Mutating a minibinder against a DUF3168 domain-containing protein

This site on a DUF3168 domain-containing protein poses a problem of mixed chemistry. Its strands expose isoleucine, valine and leucine side chains close to glutamates and an aspartate, with lysine and arginine in neighbouring loops. A binder has to cover the greasy patches without stranding charged groups away from water or a polar partner. The candidate here is a helical minibinder of 63 residues, which faces the site mainly with helices 1 and 3.

Target sequence: MLLSEVREYLKTKIECPQWYIGKIDATKEQCIGIYSIRGPRNHIALGGLENTSYSTKAISILVHWGKNANIAEQKAQEVFNVLFGQDAVIGGKRVIDFKMITTEPIGVGTDKNNIYEYVIEVNIIHER

Starting binder sequence: MSEEEELRQIRERARLYADQYGGKLSEEEFDEVFDDVAKYYEYFPNPHDFFMEILAAIREALQ

Modelled complex:
């Protein structure tokens, strides 16, 4: 599963002026960046052929969303909610589960431009 | 902003991440993880890339 396929799915659910993969332009007041992260340890090694019908794509989503704390938190929660508990097809593959790493978005304060940022991390369990 | 002030700000932000990721890093363990990456601070193209690398290092330490 590609980060660009995840981006296209999120674009169908979330209004955002700018999307990035593997980086952001922090001079933008509102944007979302999507990053590959290391998946759960030993899942593929334990799977074998009989258990290889599913794969995991582990991602981190950085929500970089303006100078208003309430608006930024609401946006981060919106992003979280389009994943947690939802049905999806991403890149032509059915999503079995969005396994959220935390129970809510992680607030990481503001950057040097006073832009509020949140991190949302998820294991996307999907058909092969 | 001085490099020292920027690193202090980034450390504070990374602590927020570490505290909420569901991890159990002690203050000493967190500082060790942070400092291991921070010694290469000058080689990062920008502070944002450095911040994301710190978050990645914290994830590794928590797994």
């Amino acid at each position: 599963m590609l980060l660009s396929e995840v981006r296209e799915y999120l674009k169908t659910k979330i209004e955002c002026p700018q999307w990035y993969i593997g980086k952001i332009d922090a001079t933008k007041e509102q944007c979302i960046g999507i990053y590959s992260i290391r998946g759960p340890r030993n899942h593929i090694a334990l799977g074998g052929l009989e258990n290889t019908s599913y794969s995991t794509k582990a991602i981190s989503i950085l929500v970089h969303w303006g100078k208003n704390a309430n608006i930024a938190e609401q946006k981060a929660q919106e992003v979280f909610n389009v994943l947690f508990g939802q049905d999806a097809v991403i890149g032509g593959k059915r999503v079995i589960d969005f396994k959220m790493i935390t129970t809510e978005p992680i607030g990481v304060g503001t950057d040097k431009n006073n832009i509020y940022e949140y991190v949302i991390e998820v294991n996307i369990i999907h058909e092969r | 902003m001085s490099e020292e002030e920027e690193l202090r700000q980034i450390r504070e932000r990374a602590r927020l991440y570490a505290d909420q990721y569901g991890g159990k890093l002690s203050e000493e363990e967190f500082d060790e993880v942070f400092d291991d990456v921070a010694k290469y601070y000058e080689y990062f193209p920008n502070p944002h890339d450095f911040f994301m690398e710190i978050l990645a290092a914290i994830r590794e330490a928590l797994q």

All the structures and binding effects described here come from computer prediction, and none from measurement in a laboratory. Each mutation is made in the binder and compared with the working design, meaning the best one up to that point.

1. What happens when H48K puts a lysine into helix 3? Prediction: Affinity is expected to stay about the same. The binder's H48 lies against the target's I24 and L62 and hydrogen bonds to its Y35. Lysine keeps the I24 contact and gives up the others, forming salt bridges with the target's D111 and E117 instead. One set of interactions appears to pay for the other, and the starting sequence remains the working design.

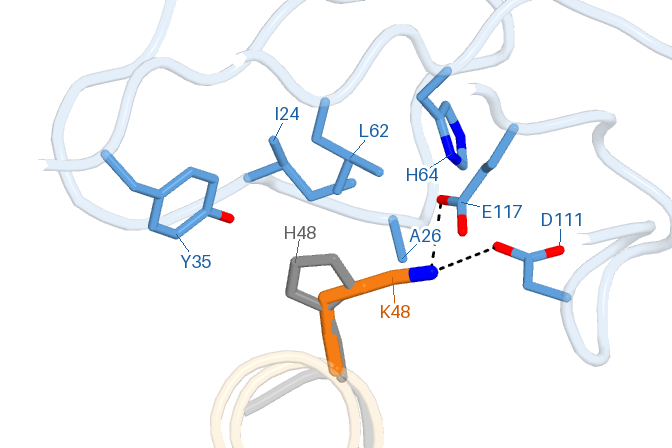
H48K, with the old side chain in gray, the new one in orange and target residues, including I24, Y35, L62, D111 and E117, in blue. Throughout, dashed lines are the polar contacts of just the one model drawn; the text goes by what most predictions agree on, which may be fewer bonds.

2. How does the design fare with M1Y, at the binder's N-terminus? Prediction: The mutation is predicted to diminish binding. Methionine only grazes the target's K112, whereas tyrosine rests against it. Elsewhere, however, the binder's R13 loses its packing against target V108, and its Y17 comes away from target V119. A gain at the edge may be costing contacts nearer the centre, so M1 stays.

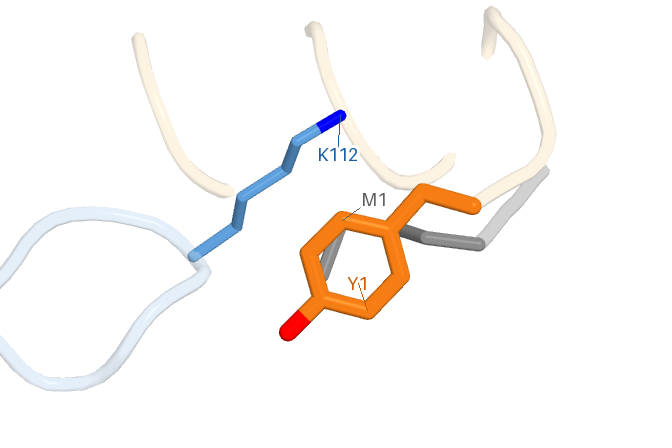
M1Y beside the target's K112.

3. What comes of L55I, which exchanges one isomer for another in helix 3? Prediction: This design is expected to be a much weaker binder. Leucine makes only glancing contact with the target's V119, and isoleucine just brushes its E121. Such faint contacts do not explain so large an effect. Isoleucine branches closer to the backbone and may fit the helix or the binder's own core less well. Leucine is retained.

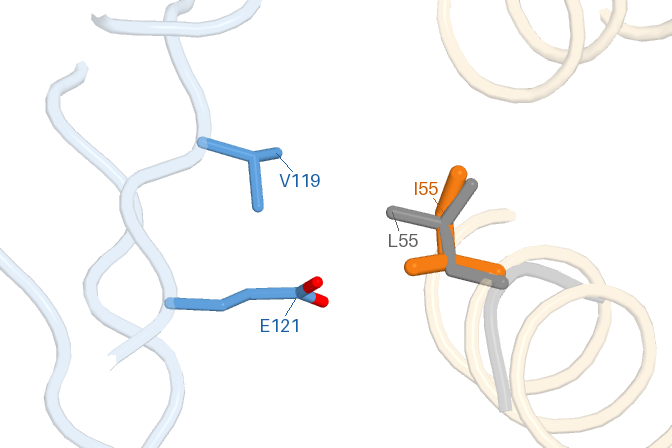
L55I with the target's V119 and E121.

4. And the same exchange in helix 1, L16I? Prediction: Predicted affinity is lower. The binder's L16 packs against the target's V108, but isoleucine loses that contact and only skims G107. The binder's H48 also switches its hydrogen bond from target Y35 to E117, and its R13 stops packing against target D111. Leucine's shape probably gives it the reach to cover V108, and the working design keeps it.

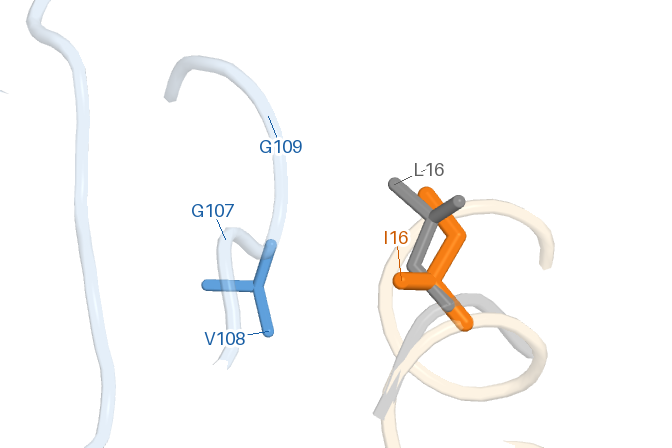
L16I next to the target's G107, V108 and G109.

5. What is the effect of Y17I, an aromatic-to-aliphatic mutation in helix 1? Prediction: It is predicted to diminish binding sharply. The binder's Y17 lies across the target's I106, V119 and E121 and hydrogen bonds to E121, so it serves both the greasy and the charged parts of the site. With isoleucine, no reliable bound arrangement emerges. The likely reason is that a shorter side chain with no hydroxyl cannot do both jobs. Y17 stays.

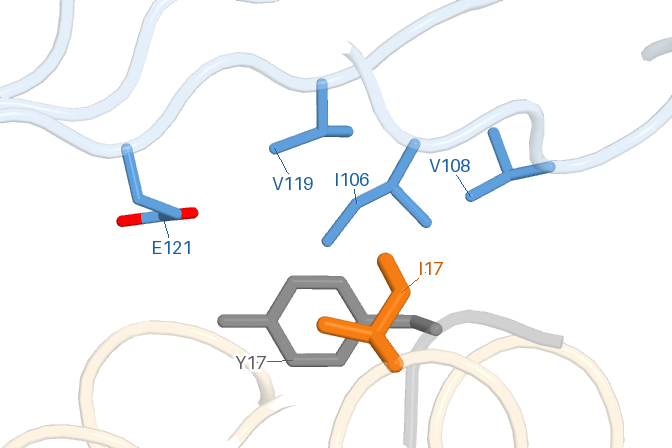
Y17I among the target's I106, V108, V119 and E121.

6. Where does F51V, in helix 3, leave the design? Prediction: A far weaker binder is expected. The phenylalanine ring sits against the target's V108, the same residue that the binder's L16 touches from helix 1. The valine design cannot be placed on the target with confidence, so its contacts are unknown. Valine is just as nonpolar in character but much smaller, and plausibly leaves a gap over V108. The mutation is dropped.

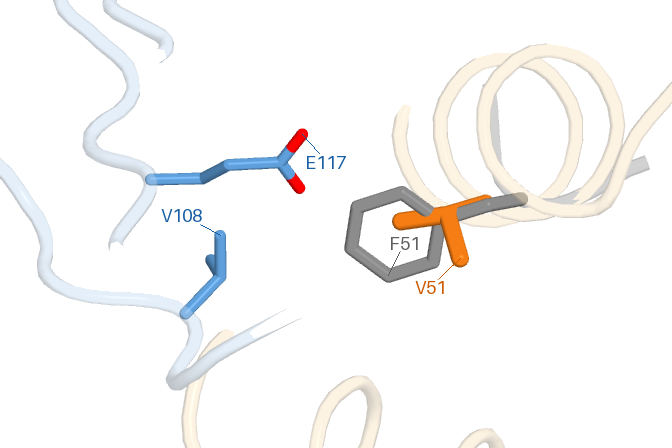
F51V near the target's V108 and E117.

7. How does L16S, which brings a small polar side chain to helix 1, compare? Prediction: Predicted affinity is much lower. Like isoleucine, serine loses the packing against target V108 and hardly reaches G107, and the binder's H48 again trades target Y35 for E117. The loss is larger than with isoleucine, perhaps because serine gives up nonpolar bulk as well as shape. L16 remains in place.

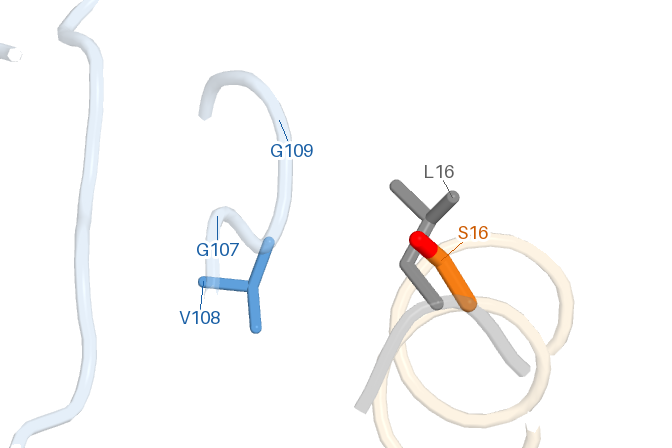
L16S alongside the target's G107, V108 and G109.

8. What does H48L do in helix 3? Prediction: The mutation is predicted to diminish binding greatly. Leucine still touches the target's I24, but the L62 contact and the hydrogen bond to Y35 are gone. Lysine lost these too, yet held its ground while forming salt bridges that leucine cannot make. This suggests that the position needs a polar group, and histidine is kept.

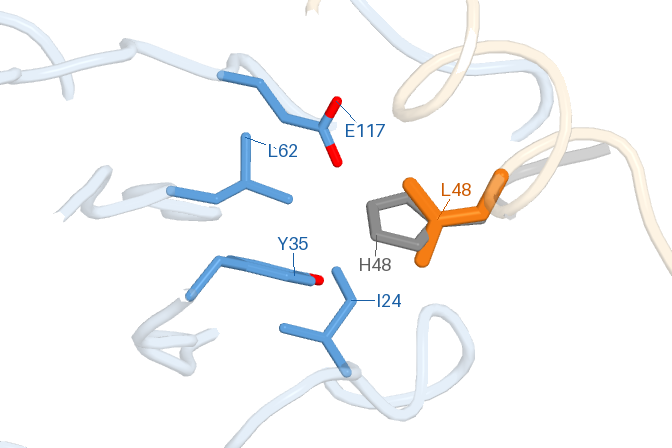
H48L with the target's I24, Y35, L62 and E117.

9. What follows from E6K, a charge reversal early in helix 1? Prediction: The design is expected to be a weaker binder. The binder's E6 is just within reach of the target's K112, while lysine makes no lasting contact with the target. The binder's R13 also loses its packing against target V108. An attraction to K112 may have turned into repulsion, and the working design is unchanged.

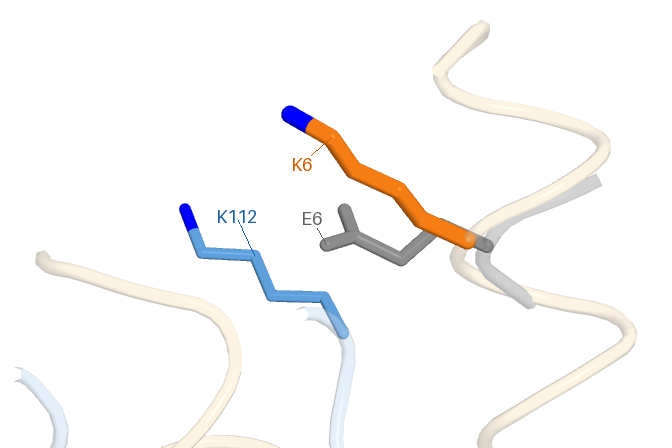
E6K and the target's K112.

10. How does the interface respond to R13F in helix 1? Prediction: Affinity is computed to be far lower. The binder's R13 hydrogen bonds to the backbone of target V108 and T110, lies against those residues and D111, and forms a salt bridge with E117. Phenylalanine can supply neither the hydrogen bonds nor the charge, which probably explains why the model finds no dependable way to seat this design. Arginine is retained.

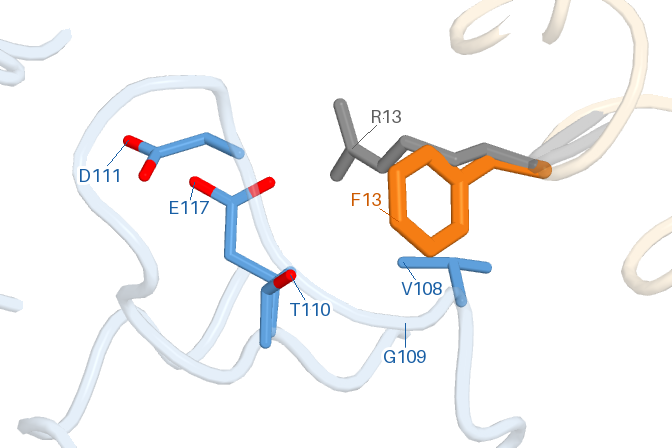
R13F, laid onto the earlier design's pose, with the target's V108, G109, T110, D111 and E117.

11. What about E6N, which puts a neutral amide in helix 1? Prediction: This mutation is predicted to diminish binding. Asparagine has no persistent target contact in place of glutamate's light touch on K112. The binder's R13 and H48 also lose their packing against target V108 and L62, respectively. Since a neutral residue and a positive one both fall short, repulsion cannot be the whole story, and the negative charge itself seems useful. E6 stays.

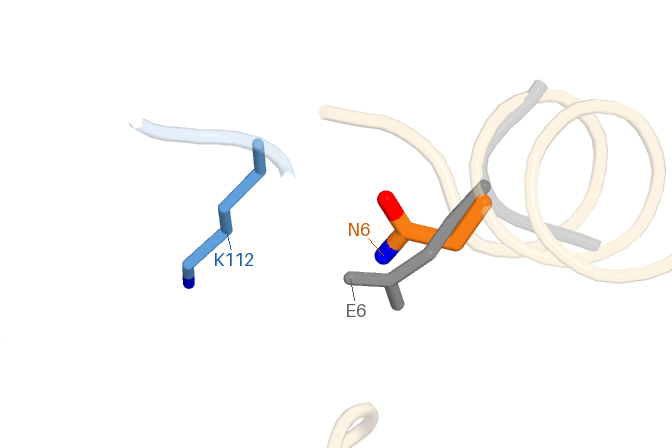
E6N near the target's K112.

12. What results from Y21L, further along helix 1? Prediction: The mutation is predicted to boost binding. Tyrosine lies against the target's I101 and E121, whereas leucine settles against I106, joining the binder's Y17 and Q20 there. The binder's R59 gains packing against target E121, and its H48 moves its hydrogen bond from target Y35 to E117. A compact nonpolar side chain may suit I106 while leaving more room around E121. The Y21L design becomes the working design.

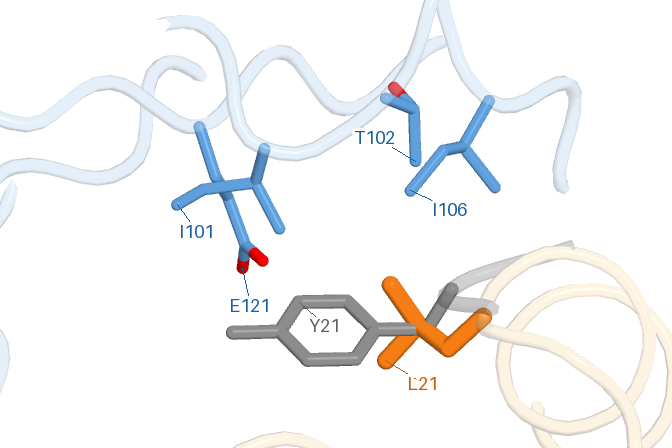
Y21L with the target's I101, T102, I106 and E121.

13. How does Q9M, in helix 1, compare with this working design? Prediction: Predicted affinity is higher. Glutamine hydrogen bonds to the backbone of the target's T110, and methionine exchanges that bond for packing against D111 and K112. The binder's R13 and R59 lose their packing against target D111 and E121, respectively. Even charged residues have nonpolar carbons, and covering them with a flexible side chain may be worth more than a hydrogen bond that water can replace. Q9M is carried forward together with Y21L.

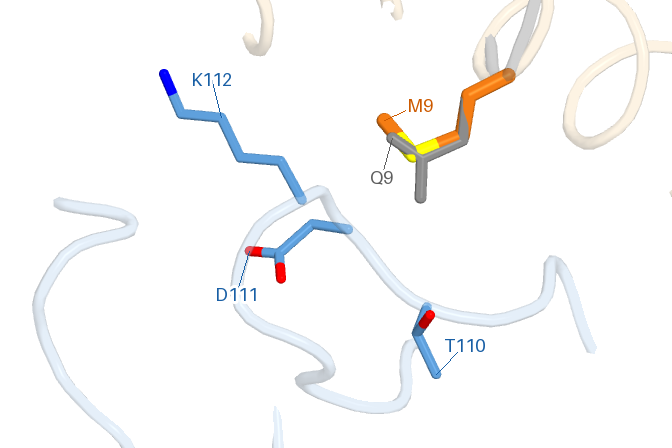
Q9M beside the target's T110, D111 and K112.

14. What happens when Y17E places an acid in helix 1? Prediction: This is expected to be a much weaker binder. Tyrosine's packing against target I106, V119 and E121 and its hydrogen bond to E121 give way to a complex too uncertain to interpret. Glutamate would bring a negative charge close to E121, but uncharged isoleucine also fared badly, so losing the ring and its hydroxyl is the likelier shared cause. The working design keeps Y17.

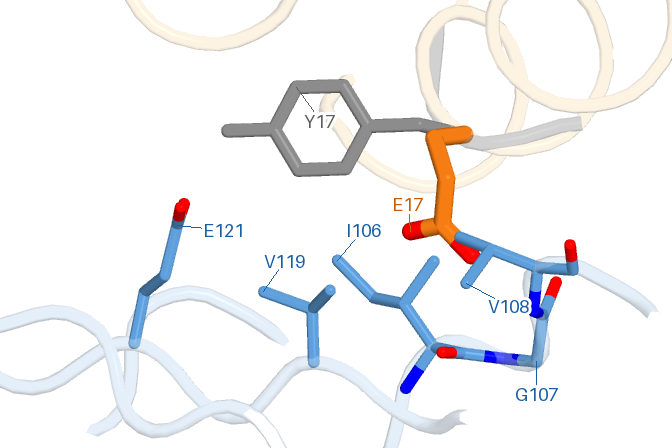
Y17E, laid onto the earlier design's pose, with the target's I106, G107, V108, V119 and E121.

15. What does H48L do in a design that carries M9 and L21? Prediction: Once again, predicted affinity is much lower. This time leucine preserves the packing against both I24 and L62 of the target, but it cannot make the hydrogen bond to Y35 that histidine forms in this working design. That strengthens the inference that nonpolar contact alone is insufficient here. H48 is retained.

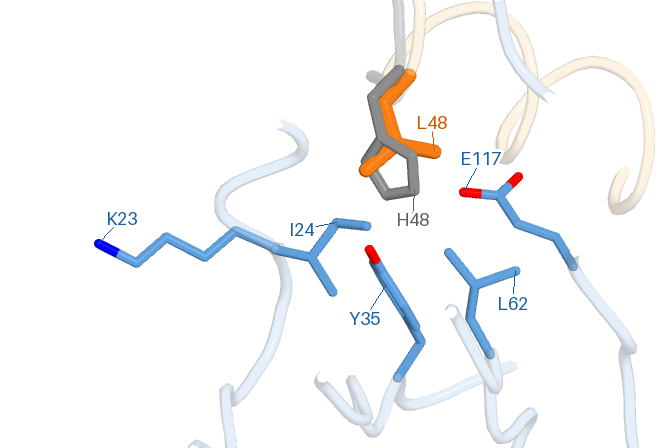
H48L among the target's K23, I24, Y35, L62 and E117.

16. What is the outcome of M52R, which adds a positive charge to helix 3? Prediction: Binding is predicted to be essentially unchanged. Arginine rests on the target's Y35 as methionine does, and adds a hydrogen bond to its S60. The binder's R13 gains packing against target D111, and its H48 against D111 and E117. The extra contacts bring no clear benefit, possibly because drawing a charged group out of water has its own cost. M52 stays.

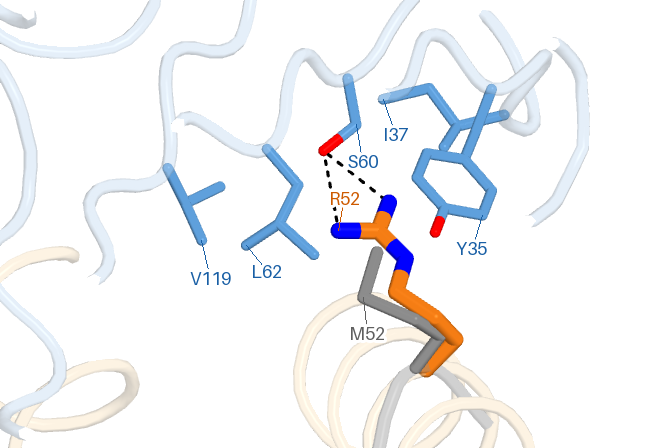
M52R with the target's Y35, I37, S60, L62 and V119.

The best design overall carries Q9M and Y21L. It has a confidently modelled interface and is expected to be a much stronger binder than the starting design.

Final binder sequence: MSEEEELRMIRERARLYADQLGGKLSEEEFDEVFDDVAKYYEYFPNPHDFFMEILAAIREALQ

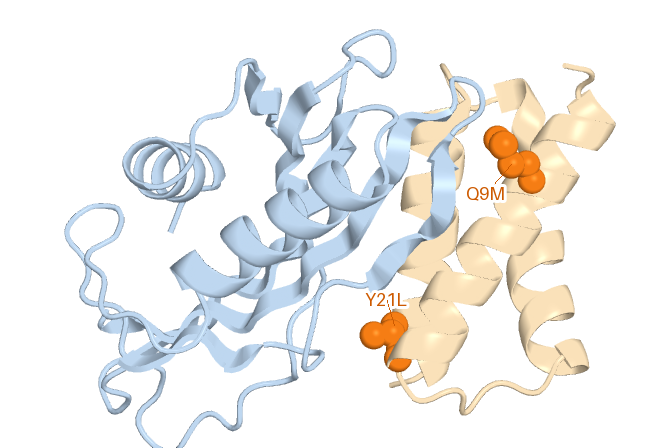
The whole final complex, with the target in pale blue, the binder in pale orange and the side chains changed by Q9M and Y21L as orange spheres.

So what does this target want from a binder? The predictions favor nonpolar cover for its exposed strands, with L16 and F51 of the binder against target V108, and L21 against target I106. They also favor polar groups placed to meet the target's acids and backbone. The binder's R13 pairs with target E117 and the backbone of V108 and T110, and its Y17 combines a broad ring with a hydrogen bond to target E121. Binder position 48 does best with a polar side chain, either histidine or lysine, while position 52 accepts methionine or arginine against target Y35.

At the edges, the predictions favor methionine at binder position 9 and glutamate at position 6, which forms a salt bridge with target K112 in the final model. The binder's R59 and E60 pair with target E121 and R38, though neither was tested by mutation. The changes to avoid, by these predictions, are shrinking L16, Y17 or F51, making position 13 or 48 purely nonpolar, removing the negative charge at position 6, and putting tyrosine at position 1. Even isoleucine for leucine is disfavored at positions 16 and 55, which suggests that shape matters here as well as chemical class.